Mutating a nanobody against a DUF3168 domain-containing protein from Rhodobacterales

The starting design was a nanobody (VHH) modelled with all three CDRs against a largely β-strand surface of its target, a DUF3168 domain-containing protein from Rhodobacterales. All structures and changes in binding described here were computed, and none was measured. Residues are numbered sequentially along each chain, without an antibody numbering scheme.

Target sequence: MSSPATELQDAIEAAVRADAALMAIIAGIYDRVPDRPWGAANGYISFGPWDSVSQEGGCQAIEDVSLQLDAWSNRTGRAHCEEIMQRLRRIMGQVQTDRHPIVARGDPFSQVLRDPNGLTLHGVLRYEFQMERYDG

Starting nanobody: QVQLQESGGGLVQPGGSLRLSCAASGSILLILQMGWYRQTPGNQRELVATIQNDGKIKYADSLKGRFTISRENAENTVYLQMNSLKPEDTAIYYCKYFILGRGGELEDYWGQGTQVTVSS

Structure prediction before any mutation:
């Protein structure tokens, strides 16, 4: 039985896998990052932390879902990570859910950071969603 | 480890003003975003305002024009100036920081909350 957050994560994963241009520049999208995640693309996407908070409201069932995606690149320069982030931002702005519909999308946090080791770029993308919760 | 301390709440009459402060201390490499949220009994926390390290500011649409977020980087402090306060602004106000710690961790930190009460 899928929660709003779980359905959202599944929908995002499906949208990423359906984007041929994005899949061509990443090794994969992971909930649990494997030991060797980089592949030939030298980049990947992982799900970061997320939380959900239910609104009380009598007969209203709205859930606020905060979700983070992390884009990783160890290619030279910033262009690879920036392109992953650009494509992720488009996906996150357009993704839809069926059982627990998205009713509002917040303005995202989106930045590319250099990892402490100096070699890896880390794109951090956070979105806030309001979703209707239906009993499962 | 990071700690947040809010201050500046209290009781105020409609039309009045308050200025909230929230200071961060601890193991901080970089503060990526600072913000304010509020919560009324029986409801979830709602966004009031955020400010990012690159200067981007966002306000909740319902609060536009009355509240101003600002920051003081030298003291890792974020402020919320609240003007023209209305009874519906009564809530617990929480600060939230999104921080890259010195150990490389990216985490959100929440303050304990400060009560704002607007009543005549």
């Amino acid at each position: 039985m899928s929660s709003p957050a779980t359905e959202l994560q599944d929908a995002i994963e499906a949208a990423v896998r359906a984007d041929a241009a994005l899949m061509a520049i990443i090794a994969g999208i992971y909930d649990r990052v494997p030991d060797r995640p980089w592949g030939a693309a030298n980049g990947y996407i992982s799900f970061g932390p997320w939380d959900s908070v239910s609104q009380e409201g009598g007969c209203q069932a709205i859930e606020d879902v905060s979700l983070q995606l992390d884009a990783w690149s160890n290619r030279t320069g910033r262009a690879h990570c920036e392109e992953i982030m650009q494509r992720l931002r488009r996906i996150m702005g357009q993704v839809q859910t069926d059982r627990h519909p998205i009713v509002a999308r917040g303005d995202p946090f989106s930045q590319v950071l250099r990892d402490p080791n100096g070699l890896t770029l880390h794109g951090v993308l956070r979105y806030e969603f309001q979703m209707e919760r239906y009993d499962g | 480890q990071v700690q947040l301390q809010e201050s500046g709440g209290g009781l105020v009459q409609p039309g009045g003003s308050l200025r909230l402060s929230c200071a961060a201390s601890g193991s901080i490499l970089l503060i990526l975003q600072m913000g304010w949220y509020r919560q009324t009994p029986g409801n979830q926390r709602e966004l009031v305002a955020t400010i990012q390290n690159d200067g981007k500011i966002k306000y909740a649409d319902s609060l536009k024009g009355r509240f101003t977020i600002s920051r003081e980087n030298a003291e890792n402090t974020v402020y919320l100036q609240m003007n023209s306060l209305k009874p519906e602004d009564t809530a617990i106000y929480y600060c939230k920081y999104f921080i890259l710690g010195r150990g490389g961790e990216l985490e959100d930190y929440w303050g304990q909350g400060t009560q704002v009460t607007v009543s005549s």

Target F109 sat at the centre of the interface, surrounded by binder L32, Q33, Q52 and F98. In CDR1, L32 also reached target L113. In CDR2, N53 hydrogen-bonded to target Q111 and K58 lay against target D107. In CDR3, F98 and L106 touched target V124, while target R126 rested against binder F98, formed a salt bridge with binder D108 and lay near the like charge of binder K96. Framework Q44 met target Q55.

Each mutant was built on and compared with the best design up to that point, called the reference.

1. E105N, in CDR3, was predicted to be advantageous and became the reference. Neither glutamate nor asparagine held a lasting contact with the target, so the contacts did not explain the gain. The mutation removed a negative charge and shortened the side chain, which may have altered the loop's preferred shape or its electrostatics.

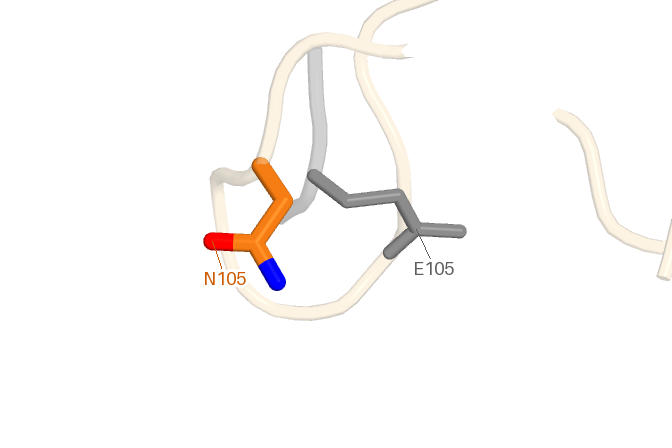
E105N is shown with the old side chain in gray and the new one in orange; target residues, blue in close-ups, are too distant to appear here. Throughout, dashed lines are the polar contacts of just the one model drawn; the text counts only contacts that most of the models share.

2. With K56R, in CDR2, predicted affinity decreased sharply, and the reference stayed. The lysine had made no persistent target contact, and the mutant could not be placed reliably on the target. Arginine kept the positive charge in a bulkier group, but the contacts offered no reason for so large a loss.

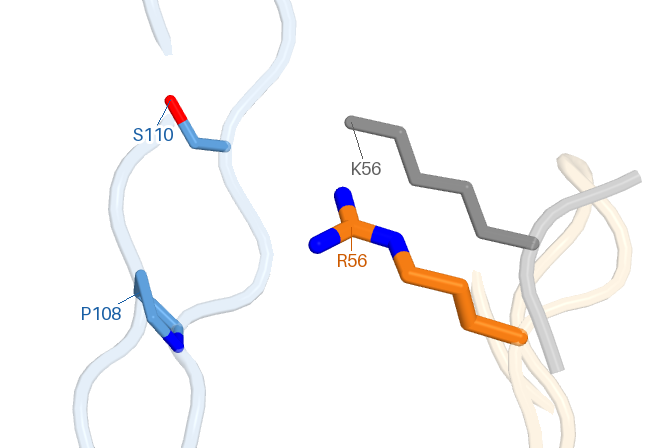
K56R is shown beside target P108 and S110.

3. F98M, in CDR3, came out ahead in the prediction and was carried forward. Phenylalanine had touched target F109, V124 and R126; methionine kept F109 and R126, and the nanobody shifted on the target. The backbones of binder G104 and L106 gained hydrogen bonds to target Q68, and binder N105 settled against target P49, although L106 lost a contact with target H122. Replacing a rigid ring with a flexible chain may have let CDR3 seat itself better.

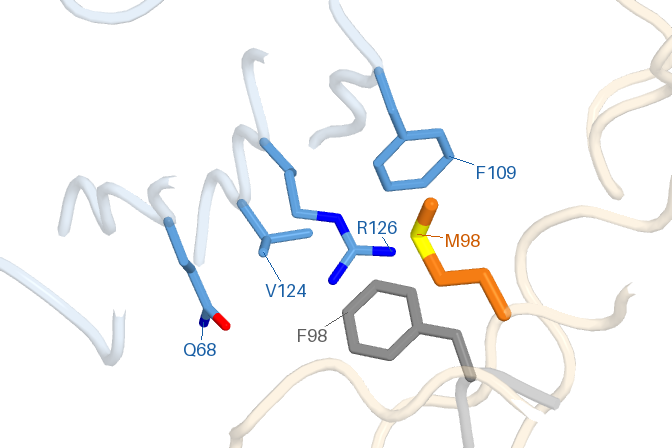
F98M is shown among target Q68, F109, V124 and R126.

4. The CDR3 combination L100N, L106I and D108N was predicted to be severely damaging and was dropped. In the reference, binder L100 only grazed target L113, but L106 lay against target Q68, F109, V124 and R126, and binder D108 paired with R126. The mutant had no dependable binding geometry. Putting a β-branched residue at a closely fitted position while removing a salt bridge could have been costly, though the individual effects could not be separated.

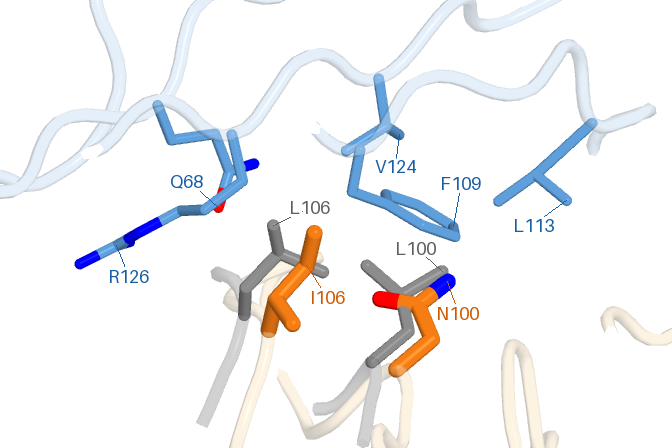
L106I and L100N are shown with target Q68, F109, L113, V124 and R126.

5. G104L, in CDR3, was predicted to destabilize the complex greatly, leaving the reference in place. Glycine had hydrogen-bonded through its backbone to target Q68, whereas the leucine mutant gave no convincing arrangement to inspect. Leucine adds bulk and restricts the backbone, which may have been awkward in this particular sequence, but the contacts did not establish a cause.

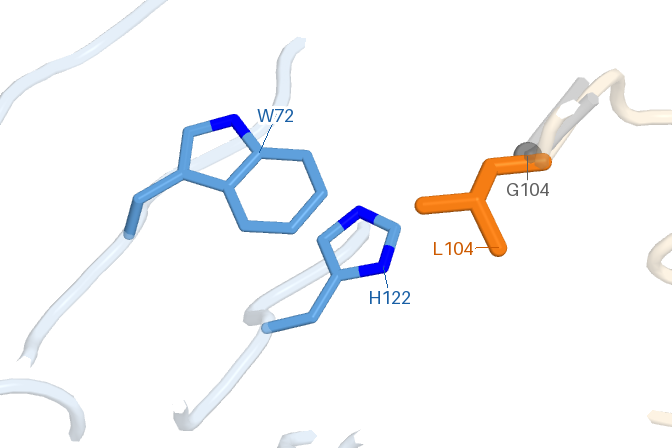
G104L is overlaid on the reference pose, near target W72 and H122.

6. K58R, in CDR2, was predicted to be tolerated, with essentially no change, so the reference was retained. Lysine had hydrogen-bonded to the backbone of target P108; arginine instead lay against target D107 and formed a salt bridge with it. Elsewhere, binder Q33 lost contact with target F109, and binder D108 no longer sat near the like charge of target E128. These gains and losses seemed to cancel.

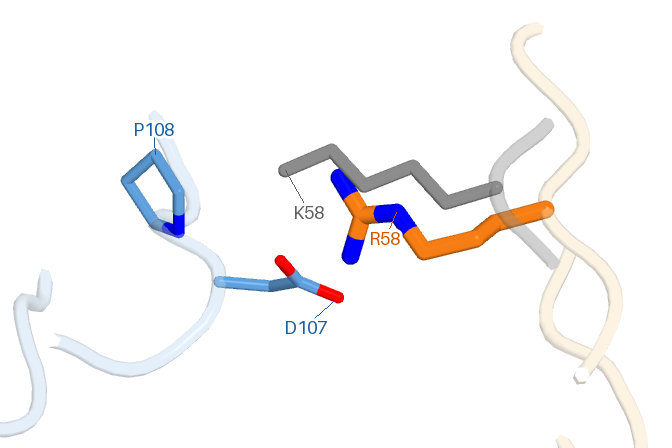
K58R is shown next to target D107 and P108.

7. For D108G, in CDR3, the predicted effect was negative, and the mutation was not kept. Removing the carboxylate ended both the salt bridge to target R126 and the likely repulsion from target E128. Binder K96 also ceased to crowd the charge of R126. New hydrogen bonds joined binder Y37 to target D107 and the binder L106 backbone to R126, but L106 stopped packing against target Q68 and R126. The lost ion pair and packing apparently outweighed the compensations.

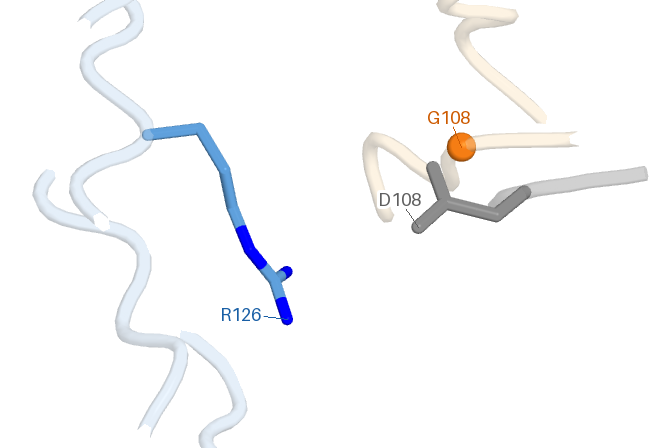
D108G is shown with target R126.

8. D108Y, at the same binder position, came out behind in the prediction and was set aside. Tyrosine lay against target R126 and hydrogen-bonded to it, but could not supply aspartate's opposite charge. Binder M98 lost contact with R126, and binder L106 with target F109, although the like-charge approach of binder K96 to R126 also disappeared. A neutral ring seemed a poor substitute for the salt bridge.

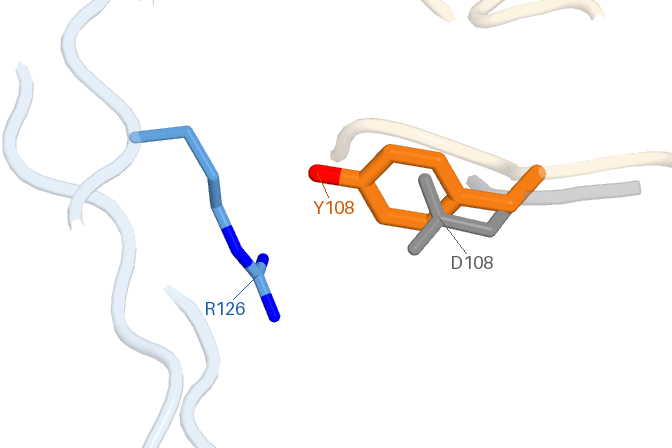
D108Y is shown with target R126.

9. When L29S in CDR1, K58R in CDR2 and G104L in CDR3 were combined, predicted affinity increased, and all three entered the reference. Binder position 29 had no stable target contact as either residue. Binder R58 again formed a salt bridge with target D107. Binder L104 preserved the backbone hydrogen bond to target Q68 and added packing against target W72 and H122, whose rings suit a nonpolar side chain. However, G104L alone had fared very badly and K58R alone had been neutral, while L29S was not tried alone. The gain therefore belonged to the combination, and the contacts did not reveal why leucine was accommodated this time.

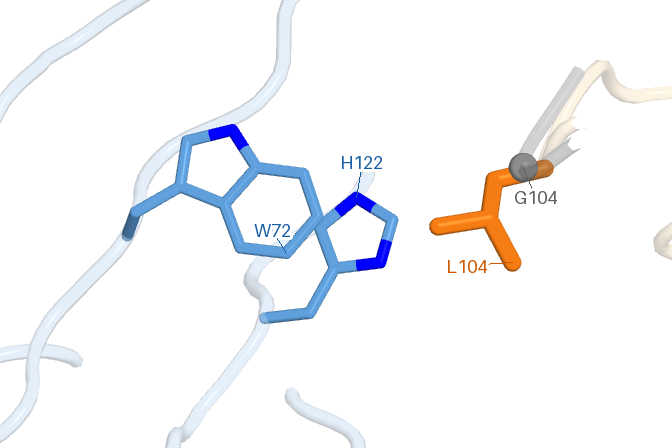
G104L is shown with target W72 and H122.

10. L32F in CDR1, together with L104I and D108N in CDR3, came out far behind in the prediction and was discarded. Binder F32 touched target F109 and L113 as leucine had, and binder I104 kept the earlier contacts while adding target D70. Binder N108 hydrogen-bonded to target S66 in place of the salt bridge with R126, which also lost its packing with binder L106. Framework Q39, Q44 and R45 picked up contacts with target Q55 or Q130. Disruption around R126 was a plausible cost despite these additions, but either of the other mutations could have contributed.

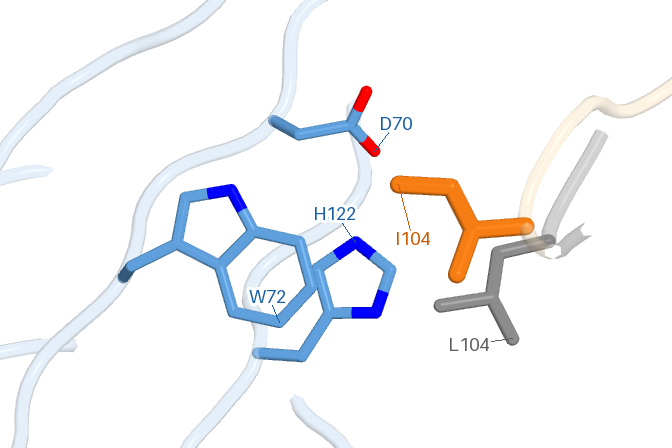
L104I is shown with target D70, W72 and H122.

11. N53M and D54N in CDR2, with D108Y in CDR3, had a strongly negative predicted effect, so the reference stood. Binder M53 replaced the hydrogen bond to target Q111 with simple packing, and binder N54 leaned on Q111 where aspartate had only brushed it. Binder Y108 traded the salt bridge to target R126 for a hydrogen bond and packing, while binder L106 lost target F109. Giving up matched polar interactions in both loops probably contributed to the loss.

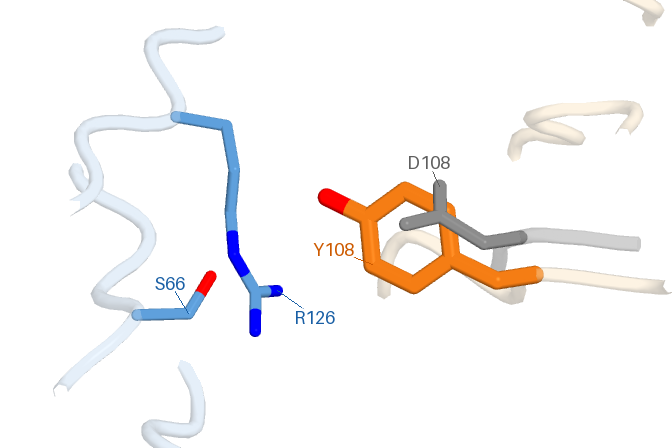
D108Y is shown near target S66 and R126.

12. D108Y alone, now on the reference carrying S29, R58 and L104, was predicted to destabilize the complex and was not adopted. Tyrosine merely rested against target R126. Relief of the like-charge approaches, binder K96 to R126 and binder D108 to target E128, apparently did not repay the missing salt bridge. The loss was smaller than in the preceding mutant, suggesting that N53M and D54N as a pair had done additional harm.

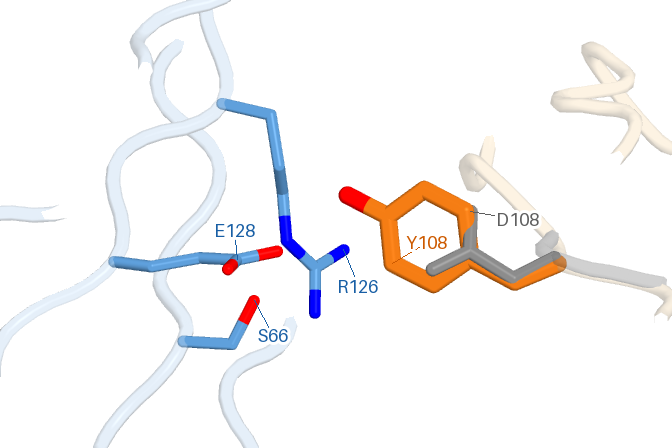
D108Y is shown with target S66, R126 and E128.

13. L32I in CDR1, with D54G and R58Y in CDR2, was predicted to be highly damaging, and none was retained. Previously, binder L32 had packed against target F109 and L113, binder D54 had lightly touched target Q111, and binder R58 had paired with target D107. No trustworthy pose emerged for the mutant. Tyrosine could not preserve that ion pair, and the changes in branching and loop flexibility may also have mattered, but no single mutation could be blamed.

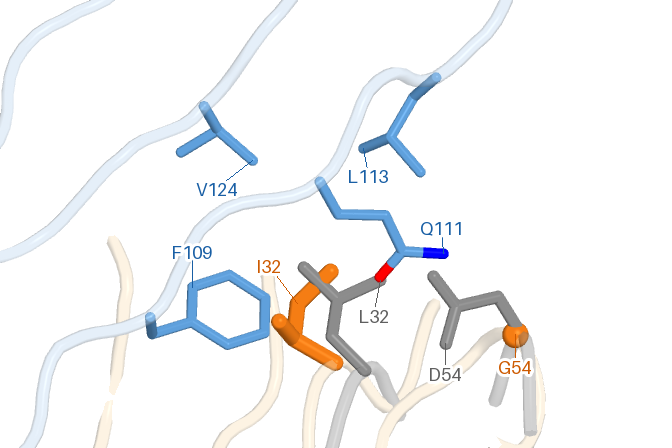
L32I and D54G are overlaid on the reference pose, with target F109, Q111, L113 and V124.

14. L106F, in CDR3, decreased predicted affinity steeply and was rejected. Leucine had fitted among target Q68, F109, V124 and R126, with its backbone hydrogen-bonded to Q68. The phenylalanine mutant could not be positioned with confidence. Since both residues are hydrophobic, the likely difficulty was fitting a larger, flat ring into that space.

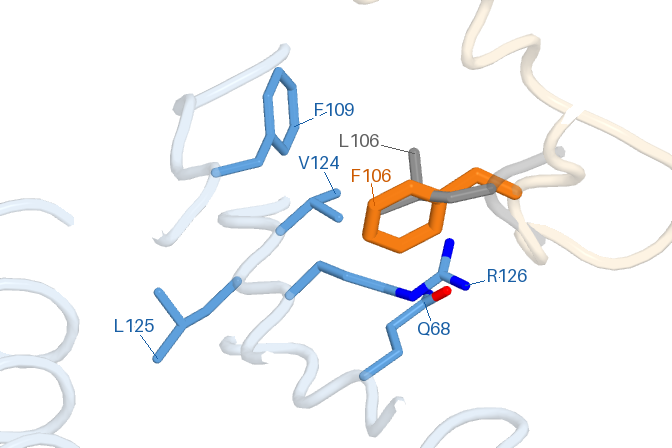
L106F is shown among target Q68, F109, V124, L125 and R126.

15. Combining Q52D and N53Y in CDR2 with L106F in CDR3 was predicted to destabilize the complex severely, and the reference was unchanged. Binder Q52 had touched target F109, binder N53 had hydrogen-bonded to target Q111, and L106 had occupied the site just described. The mutant's placement was too uncertain to assign new contacts. L106F had been very harmful alone, so this showed only that the CDR2 mutations did not rescue it.

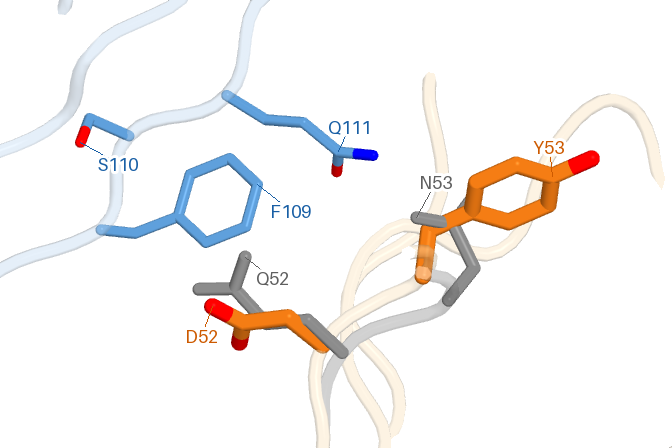
N53Y and Q52D are overlaid on the reference pose, beside target F109, S110 and Q111.

The best design overall was mutant 9, which carried L29S, K58R, F98M, G104L and E105N. It came out far ahead of the starting nanobody in the prediction, with moderate confidence in its modelled interface.

Final nanobody: QVQLQESGGGLVQPGGSLRLSCAASGSISLILQMGWYRQTPGNQRELVATIQNDGKIRYADSLKGRFTISRENAENTVYLQMNSLKPEDTAIYYCKYMILGRGLNLEDYWGQGTQVTVSS

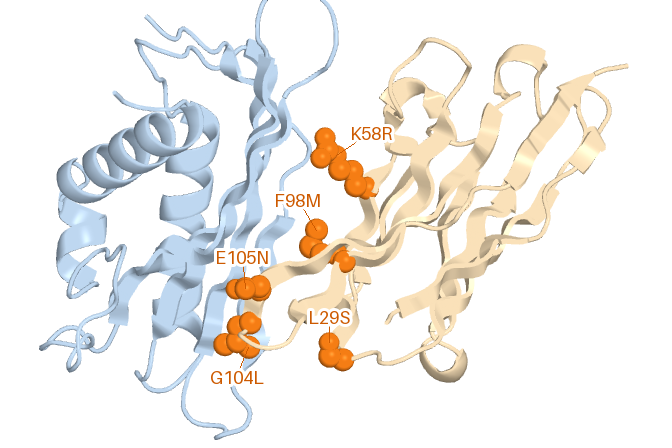
The final complex is shown with the target in pale blue, the binder in pale orange and the side chains that differ from the start as orange spheres.

For this target, the predictions favored a binder that surrounded target F109 with aliphatic or flexible side chains, here L32, M98 and L106, flanked by Q33 and Q52. Methionine was preferred to phenylalanine at binder position 98, and leucine was strongly preferred to it at 106. The favored CDR3 pose bonded the backbones of positions 104 and 106 to target Q68 and put neutral N105 against target P49. Binder L104 covered target W72 and H122, but was favored only alongside S29 and R58.

Among the polar contacts, the clearest preference was for aspartate at binder position 108, opposite target R126, even with target E128 nearby. The best design also paired binder N53 with target Q111 and binder R58 with target D107, although lysine had done about as well at 58 when compared directly. The predictions argued against neutral replacements for binder D108, a bulky ring at 106, and the seemingly conservative K56R.